Nanobody designs against a PadR transcription regulator

An exposed leucine on a β-strand offered a binder both a hydrophobic side chain and a backbone free to form hydrogen bonds. It lay amid largely acidic surroundings on the target, a PadR N-terminal domain-containing transcription regulator from Actinomycetes.

Target sequence: MTRAAFFVLTALADQPRHGYGILRETEELSGGEVQLRVGTLYGVLDRLTADGLIVLDREEVQQGRLRRYYRLTDDGVAALDAEAERMAAGAGAAKRRIAEGRRVRPAAEGPAGLEPPTAPGLAGGYA

Starting nanobody sequence: EVQLLESGGGEVQPGGSLRLSCAASGFTISSYSMHWYRQAPGKQREWVSTILKKGRTNYAESVKGRFTISRDNAKNTLYLQMSSLRAEDTAVYYCARILATEPGNYVWGQGTLVTVKP

The two are predicted to dock like this:
């Protein structure tokens, strides 16, 4: 599943949305990392429709414009849930590896502490 | 010319059964995802069921367990078997072909009326 498809499905997980609504939610959900052009969005929607993950929910005329709302099917919800689980597992593994690296390789030393004025520094002492 | 023609609508009692047919011409239905929609008086058209090219099916929650979508590729015909019908199933039923590649390339039938009367 591509990142674009993941965020489009996520944008549809709480309610049906029309094309512009999906673009806005996808951008917000991805923290700006996914900014779809309209043509790219419709390519993603077509593939998701062909795979049975979304369907046309309804059509409405709003302000003289025809708007098509899309919704997840049960298969769409299942596919999104499975991908979210995979991503959570990957994120967990990354965080564990970063933590392990900090134990083996100490973090950069903070500002040099002031040593006691007259004594040689003691190794390992909190002074 | 691509056309879809629904038939099989009529009046039924609550709890009754009815089978709708959608004869397709100008294209091979097994090459596309095919859908049923319905529109009750005063309401928007709503999705009912989908059959994918490969035969997997999906249903709206309101009809799950009561309706079955199917097709006969030799007859180029889509079906909707409806059972345990309720008053809220009263609507005009439409079959549709939705092309995955372009917005607005939807083909709709003319509809067939299903009335569930006490």
């Amino acid at each position: 599943m591509t990142r674009a498809a993941f965020f489009v499905l996520t944008a549809l997980a709480d309610q049906p949305r029309h094309g512009y609504g999906i673009l806005r939610e996808t951008e917000e959900l991805s923290g700006g990392e996914v900014q779809l052009r309209v043509g790219t969005l419709y390519g993603v929607l077509d593939r998701l429709t062909a795979d049975g993950l979304i369907v046309l929910d309804r059509e409405e005329v709003q302000q003289g414009r025809l708007r098509r709302y899309y919704r997840l099917t049960d298969d769409g919800v299942a596919a999104l849930d499975a991908e979210a689980e995979r991503m959570a597992a990957g994120a967990g593994a990354a965080k564990r590896r970063i933590a392990e690296g900090r134990r083996v390789r100490p973090a950069a030393e903070g500002p040099a502490g002031l040593e006691p004025p007259t004594a040689p520094g003691l190794a390992g002492g909190y002074a | 010319e691509v056309q879809l023609l629904e038939s099989g609508g009529g009046e039924v009692q609550p709890g009754g059964s009815l089978r709708l047919s959608c004869a397709a011409s100008g294209f091979t239905i097994s090459s596309y995802s095919m859908h049923w929609y319905r529109q009750a008086p005063g309401k928007q058209r709503e999705w009912v069921s989908t059959i994918l090219k490969k035969g997997r099916t999906n249903y709206a929650e309101s009809v799950k367990g009561r309706f079955t979508i199917s097709r006969d590729n030799a007859k180029n015909t889509l079906y909707l078997q409806m059972s345990s019908l309720r008053a809220e199933d009263t609507a005009v039923y439409y079959c549709a072909r939705i092309l995955a590649t372009e917005p607005g390339n939807y083909v709709w039938g003319q509809g067939t009326l299903v009335t569930v009367k006490p």

Residues are numbered sequentially along each chain, not by an antibody scheme. All structures and binding effects described here were computed, and none was tested by experiment.

In the starting model, the nanobody's framework supplied much of the interface. Its Y37 hydrogen-bonded to the backbone of that leucine, target L56, while Q44 bonded to target E60 and W47 rested on target V55 and T73. Framework K64 formed a salt bridge with target D74, which also lay near the like-charged binder E61. From CDR2, L52 lay against target G52, and R56 and N58 engaged target D75. From CDR3, Y106 covered target L56 and R68. This design was the first running best.

1. The edit I98→L, in CDR3, was predicted to be severely damaging. Isoleucine had only grazed target T49 and L56, yet with leucine the complex could not be modelled reliably. The two side chains are the same size but branch at different carbons, so isoleucine may have helped to shape the loop. Its light contacts alone did not explain so large a loss.

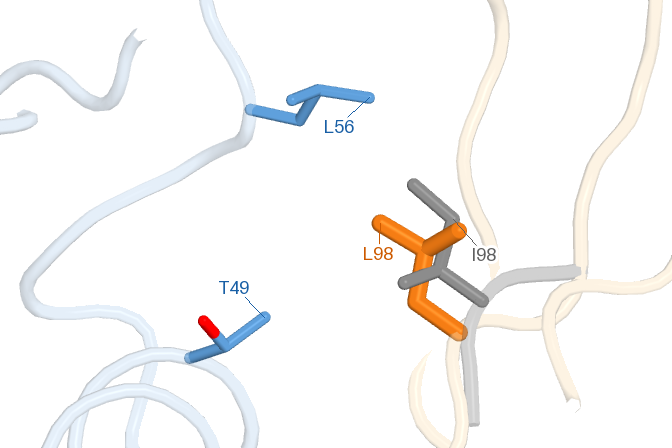
The I98→L edit beside target T49 and L56, with the old side chain in gray, the new one in orange and target residues in blue. The close-ups each come from a single predicted structure, whose polar contacts are dashed; the text counts only contacts that most of the models share.

2. In CDR2, R56→Y was predicted to be very harmful. Arginine had lain against target D75 and formed a salt bridge with it, whereas the tyrosine design had no dependable placement on the target. Tyrosine can donate a hydrogen bond but carries no positive charge, so the missing ion pair was a plausible cause.

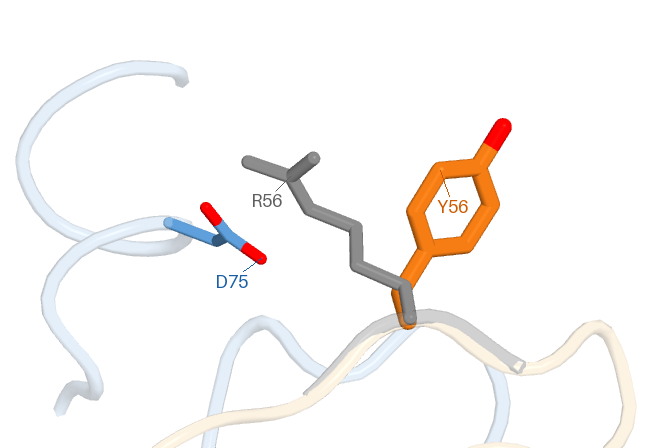
The R56→Y edit near target D75, with the variant superimposed on the earlier design's pose.

3. The design carrying Y106→K, in CDR3, was predicted to be strongly harmed by the edit. The aromatic ring had rested on target L56 and R68, and no convincing binding mode emerged without it. Lysine would have brought a positive charge close to target R68, which suggested repulsion as one cause. The starting design remained the running best.

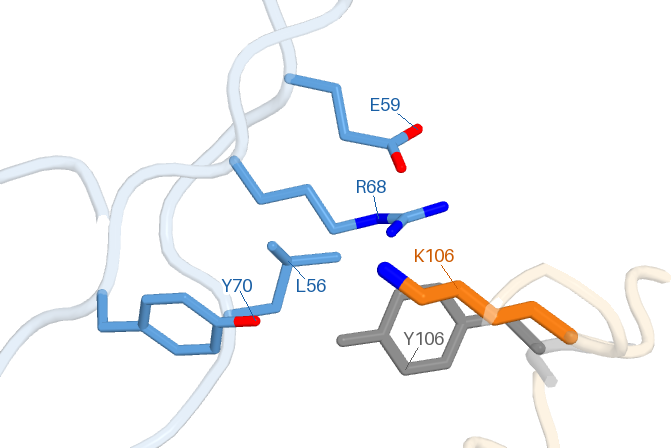
The Y106→K edit, overlaid on the earlier design's pose, with target L56, E59, R68 and Y70.

4. Also in CDR3, T101→R was predicted to be harmful. Threonine had just brushed D46 on a target helix, and arginine packed against it. Binder Y37 also gained packing on target L56, and the backbone of binder A100 gained a hydrogen bond to target D46. These seemingly favorable contacts did not account for the outcome, and the edit was dropped.

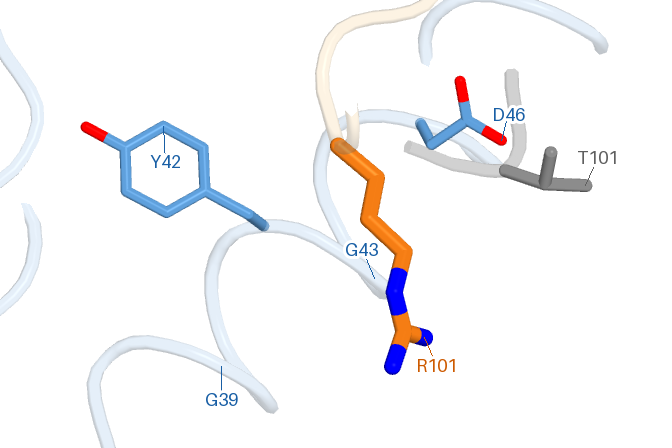
The T101→R edit with target G39, Y42, G43 and D46, the old binder superimposed on the new pose.

5. The CDR2 edit L52→T was predicted to be helpful. Leucine had pressed against G52 in a target loop, while the smaller threonine only skimmed target A50, D51 and G52. Binder N58 gained hydrogen bonds to the backbones of target G52 and D75, and binder Y37 settled against target L56. Binder R56 lost its packing on target D75 but kept the salt bridge. A smaller, more polar side chain may have let its neighbors fit the target's backbone better. This design became the running best.

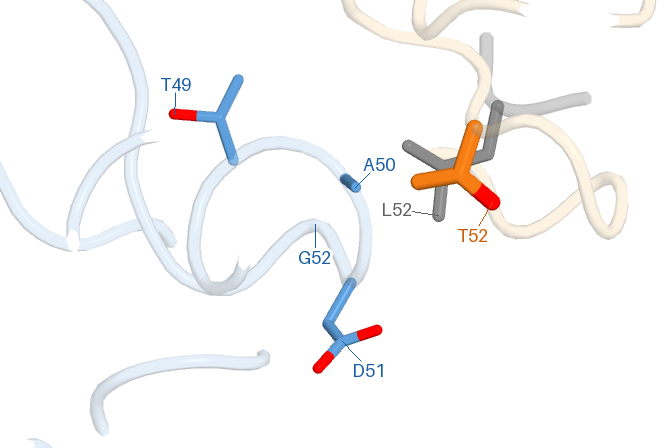
The L52→T edit beside target T49, A50, D51 and G52.

6. Together, T101→K and Y106→D in CDR3 were predicted to be advantageous. In the running best, T101 had packed on target Y42 and D46 and hydrogen-bonded to the latter through both side chain and backbone. Lysine kept the Y42 packing and the backbone bond. Binder Y106 had covered target L56 and R68 and hydrogen-bonded to target R68 and Y70. Aspartate exchanged all this for a salt bridge with R68, despite sitting near the acidic target E59. The ion pair may have outweighed the losses, but neither edit was tried alone. Both were carried forward.

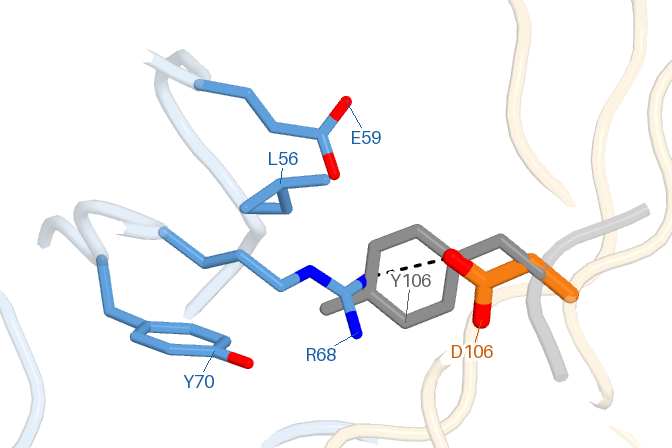
The Y106→D edit among target L56, E59, R68 and Y70.

7. Combining S33→R in CDR1 with I98→T in CDR3 was predicted to be highly damaging. Serine had hydrogen-bonded to the backbone of target T49, and isoleucine by now rested on target L56. The edited nanobody could not be placed with confidence. Arginine may have been too large for the serine's place, or threonine too small and polar to cover the leucine, and the two effects could not be separated.

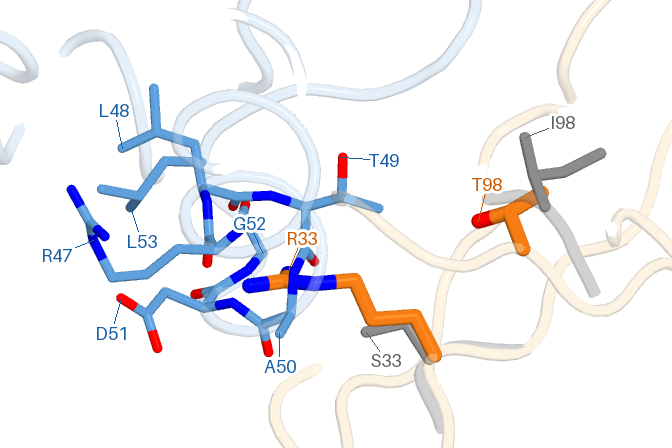
The S33→R and I98→T edits, overlaid on the earlier design's pose, with target residues R47 through L53.

8. The pairing of R56→T in CDR2 with D106→Y in CDR3 was predicted to be very harmful. Threonine scarcely reached target D75, and the salt bridge there disappeared. Tyrosine regained packing on target L56 and R68 and a hydrogen bond to target Y70, but gave up the salt bridge with R68. Because tyrosine had served in earlier running bests, the loss of arginine was a reasonable suspect, although either edit could have contributed.

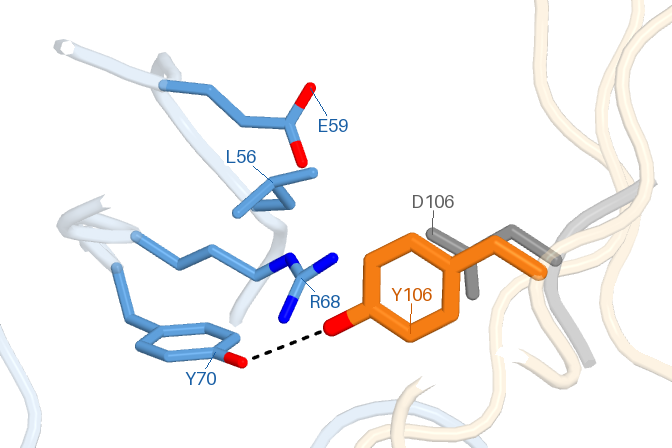
The D106→Y edit with target L56, E59, R68 and Y70.

9. Made together, R56→K in CDR2 and D106→E in CDR3 were predicted to be damaging. Lysine touched target D75 without forming the salt bridge that arginine had made. Glutamate behaved like aspartate, pairing with target R68 while lying near target E59. The contacts therefore pointed toward binder position 56, without isolating it. Arginine's flat guanidinium group can meet a carboxylate in a geometry that lysine cannot copy, so conserving a charge need not conserve an interaction.

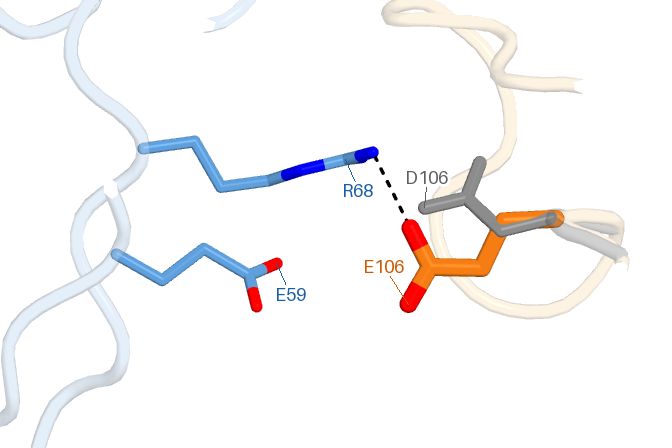
The D106→E edit beside target E59 and R68.

10. The edits H35→W in CDR1 and I98→W in CDR3 were predicted to be severely harmful. Histidine had made only faint contact with target T49 and V55, and its replacement packed on target T49 and L56. Binder W98 kept isoleucine's contact with target L56 and added target R68. However, the nanobody shifted. Its Y37 lost the bond to the target L56 backbone and engaged target E59, its W47 left target R71 and met L56, and its S33 lost the bond to target T49. The large rings appeared to have gained contacts by displacing a better arrangement.

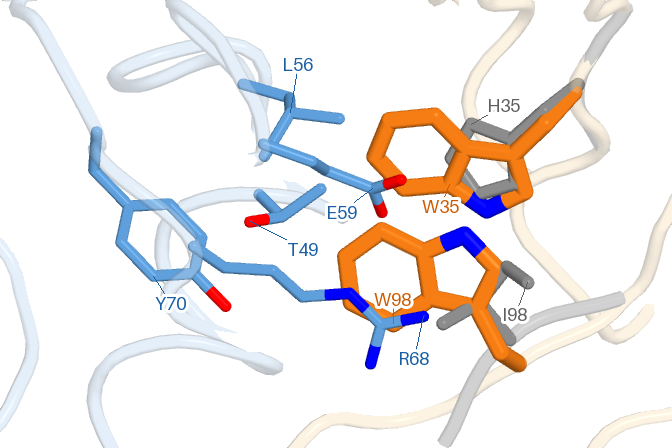
The H35→W and I98→W edits with target T49, L56, E59, R68 and Y70, the old binder superimposed on the new pose.

11. In CDR3, L99→K with A100→K was predicted to be strongly damaging. Binder L99 had bonded through its backbone to target R68. Binder A100 had nestled against target L45 and Y70, with a backbone hydrogen bond to target D46. The double-lysine design gave no trustworthy complex. A long, charged side chain probably suited the alanine's hydrophobic surroundings poorly, though the lysine at position 99 could also have been responsible.

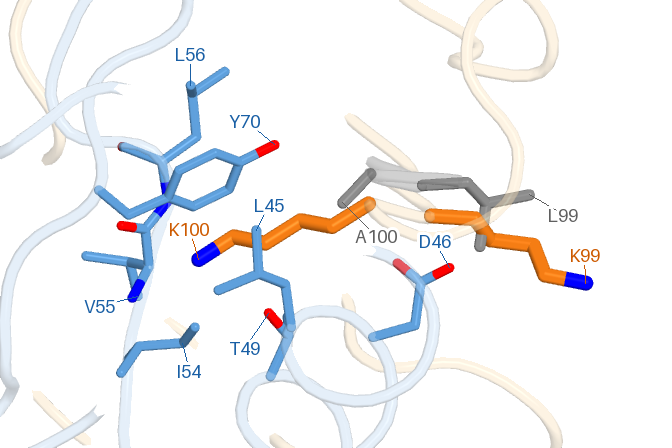
The L99→K and A100→K edits, overlaid on the earlier design's pose, with target residues including L45, D46, T49, L56 and Y70.

12. The combination of K53→E in CDR2 and L99→V in CDR3 was predicted to be harmless, leaving the design about level with the running best. Lysine had hardly touched target A50, and glutamate made no lasting contact. Valine preserved the backbone hydrogen bond to target R68. Neither original side chain seemed to do much at the interface, which would explain why even a charge reversal mattered little. The edits were not kept.

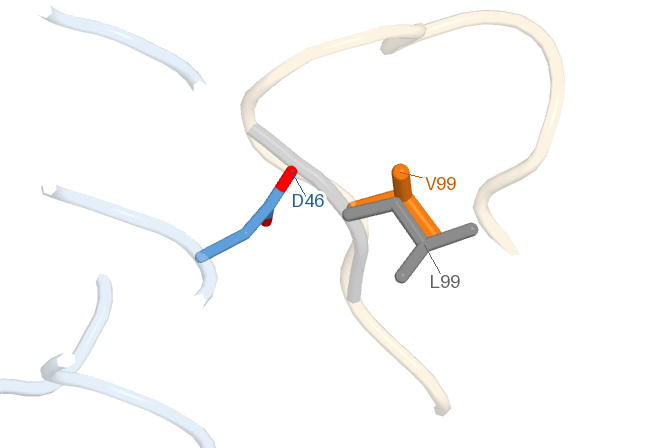
The L99→V edit, shown with target D46.

13. Within CDR2, R56→K and N58→R were jointly predicted to be very damaging. Arginine had supplied the salt bridge to target D75. Asparagine had packed on target T73 and D75 and hydrogen-bonded to the D75 side chain and the backbones of target G52 and D75. After the edits, the nanobody's placement was uncertain. Extra positive charge near an acidic patch apparently could not replace this closely fitted network, although each edit's share was unknown.

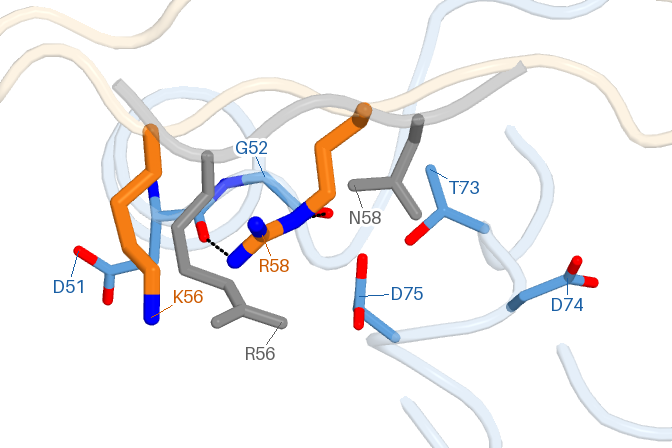
The R56→K and N58→R edits with target D51, G52, T73, D74 and D75.

14. On its own, the CDR3 edit L99→S was predicted to be tolerated, with essentially no change from the running best. Serine retained the backbone hydrogen bond to target R68, as valine had. Binder S33 gained a bond to the backbone of target A50, and binder A100 gained packing on target D46, without evident benefit. Position 99 thus appeared to act mainly through its backbone. The running best kept its leucine.

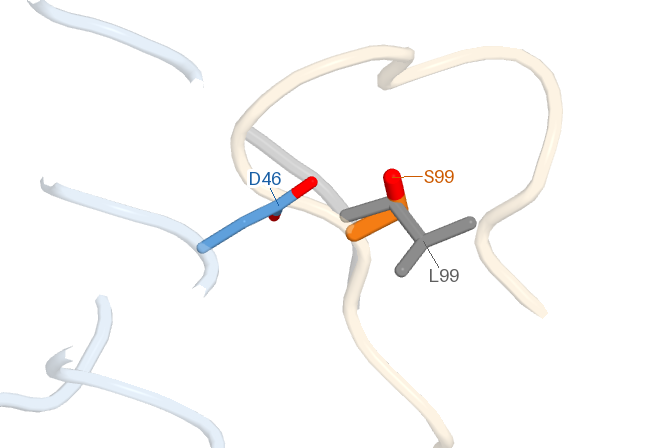
The L99→S edit, shown with target D46.

15. The CDR3 edits A100→I and D106→T were predicted to be helpful as a pair. Where alanine had touched target L45 and Y70, isoleucine lay along the target helix against L45, D46 and T49. Threonine replaced the salt bridge to target R68 with a hydrogen bond and removed the like charge near target E59. Binder T50 gained packing on target V55, while binder R56 packed on target D75 and bonded to the backbone of target D51. In exchange, the backbones of binder residues 100 and 101 lost their bonds to target D46, and binder S33 lost its bond to target T49. Fuller packing and reduced repulsion may both have contributed. Both edits entered the running best.

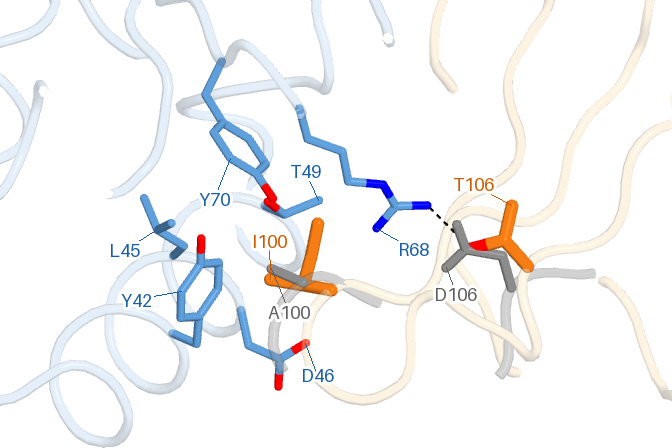
The A100→I and D106→T edits with target Y42, L45, D46, T49, R68 and Y70.

Design 15 was the best overall and was predicted to bind far better than the start, with a confidently modelled interface. It carried L52→T, A100→I, T101→K and Y106→T, the last reached by way of aspartate.

Final nanobody sequence: EVQLLESGGGEVQPGGSLRLSCAASGFTISSYSMHWYRQAPGKQREWVSTITKKGRTNYAESVKGRFTISRDNAKNTLYLQMSSLRAEDTAVYYCARILIKEPGNTVWGQGTLVTVKP

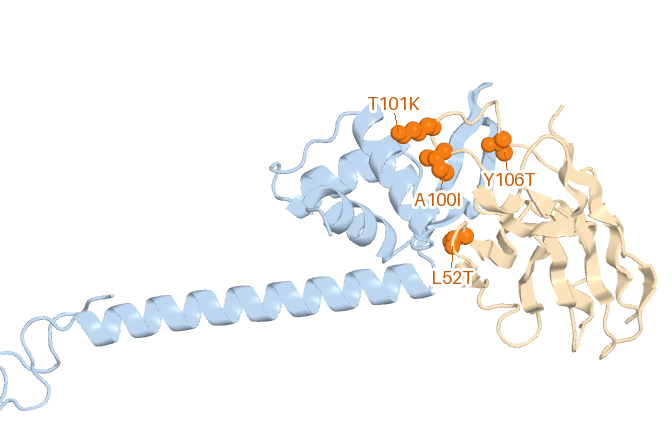
The whole final complex, with the target in pale blue, the binder in pale orange and the side chains that differ from the start as orange spheres.

The predictions favored a binder whose framework lay across the target's strands, with Y37 on target L56, Q44 bonded to target E60, and W47 over target V55, R71 and T73. Binder K64 paired with target D74 nearby. These positions were never edited, so their importance was inferred from contacts alone. In CDR2, the favored arrangement was arginine at 56 and asparagine at 58, both engaging target D75, with a small threonine at 52. Every design that replaced R56 fared worse, even with lysine, though only tyrosine was tried there alone.

In CDR3, the predictions favored isoleucine at 98 against target L56, a hydrophobic side chain at 100 against the helix bearing target L45, and a short polar partner for target R68 at 106. The last two preferences rested on paired edits, as did the lysine at 101. Binder positions 53 and 99 allowed some variation. The changes to avoid were lysine at 106, arginine at 101, paired lysines at 99 and 100, and bulky rings together at 35 and 98, which added contacts but shifted the nanobody's modelled hold on the target strand.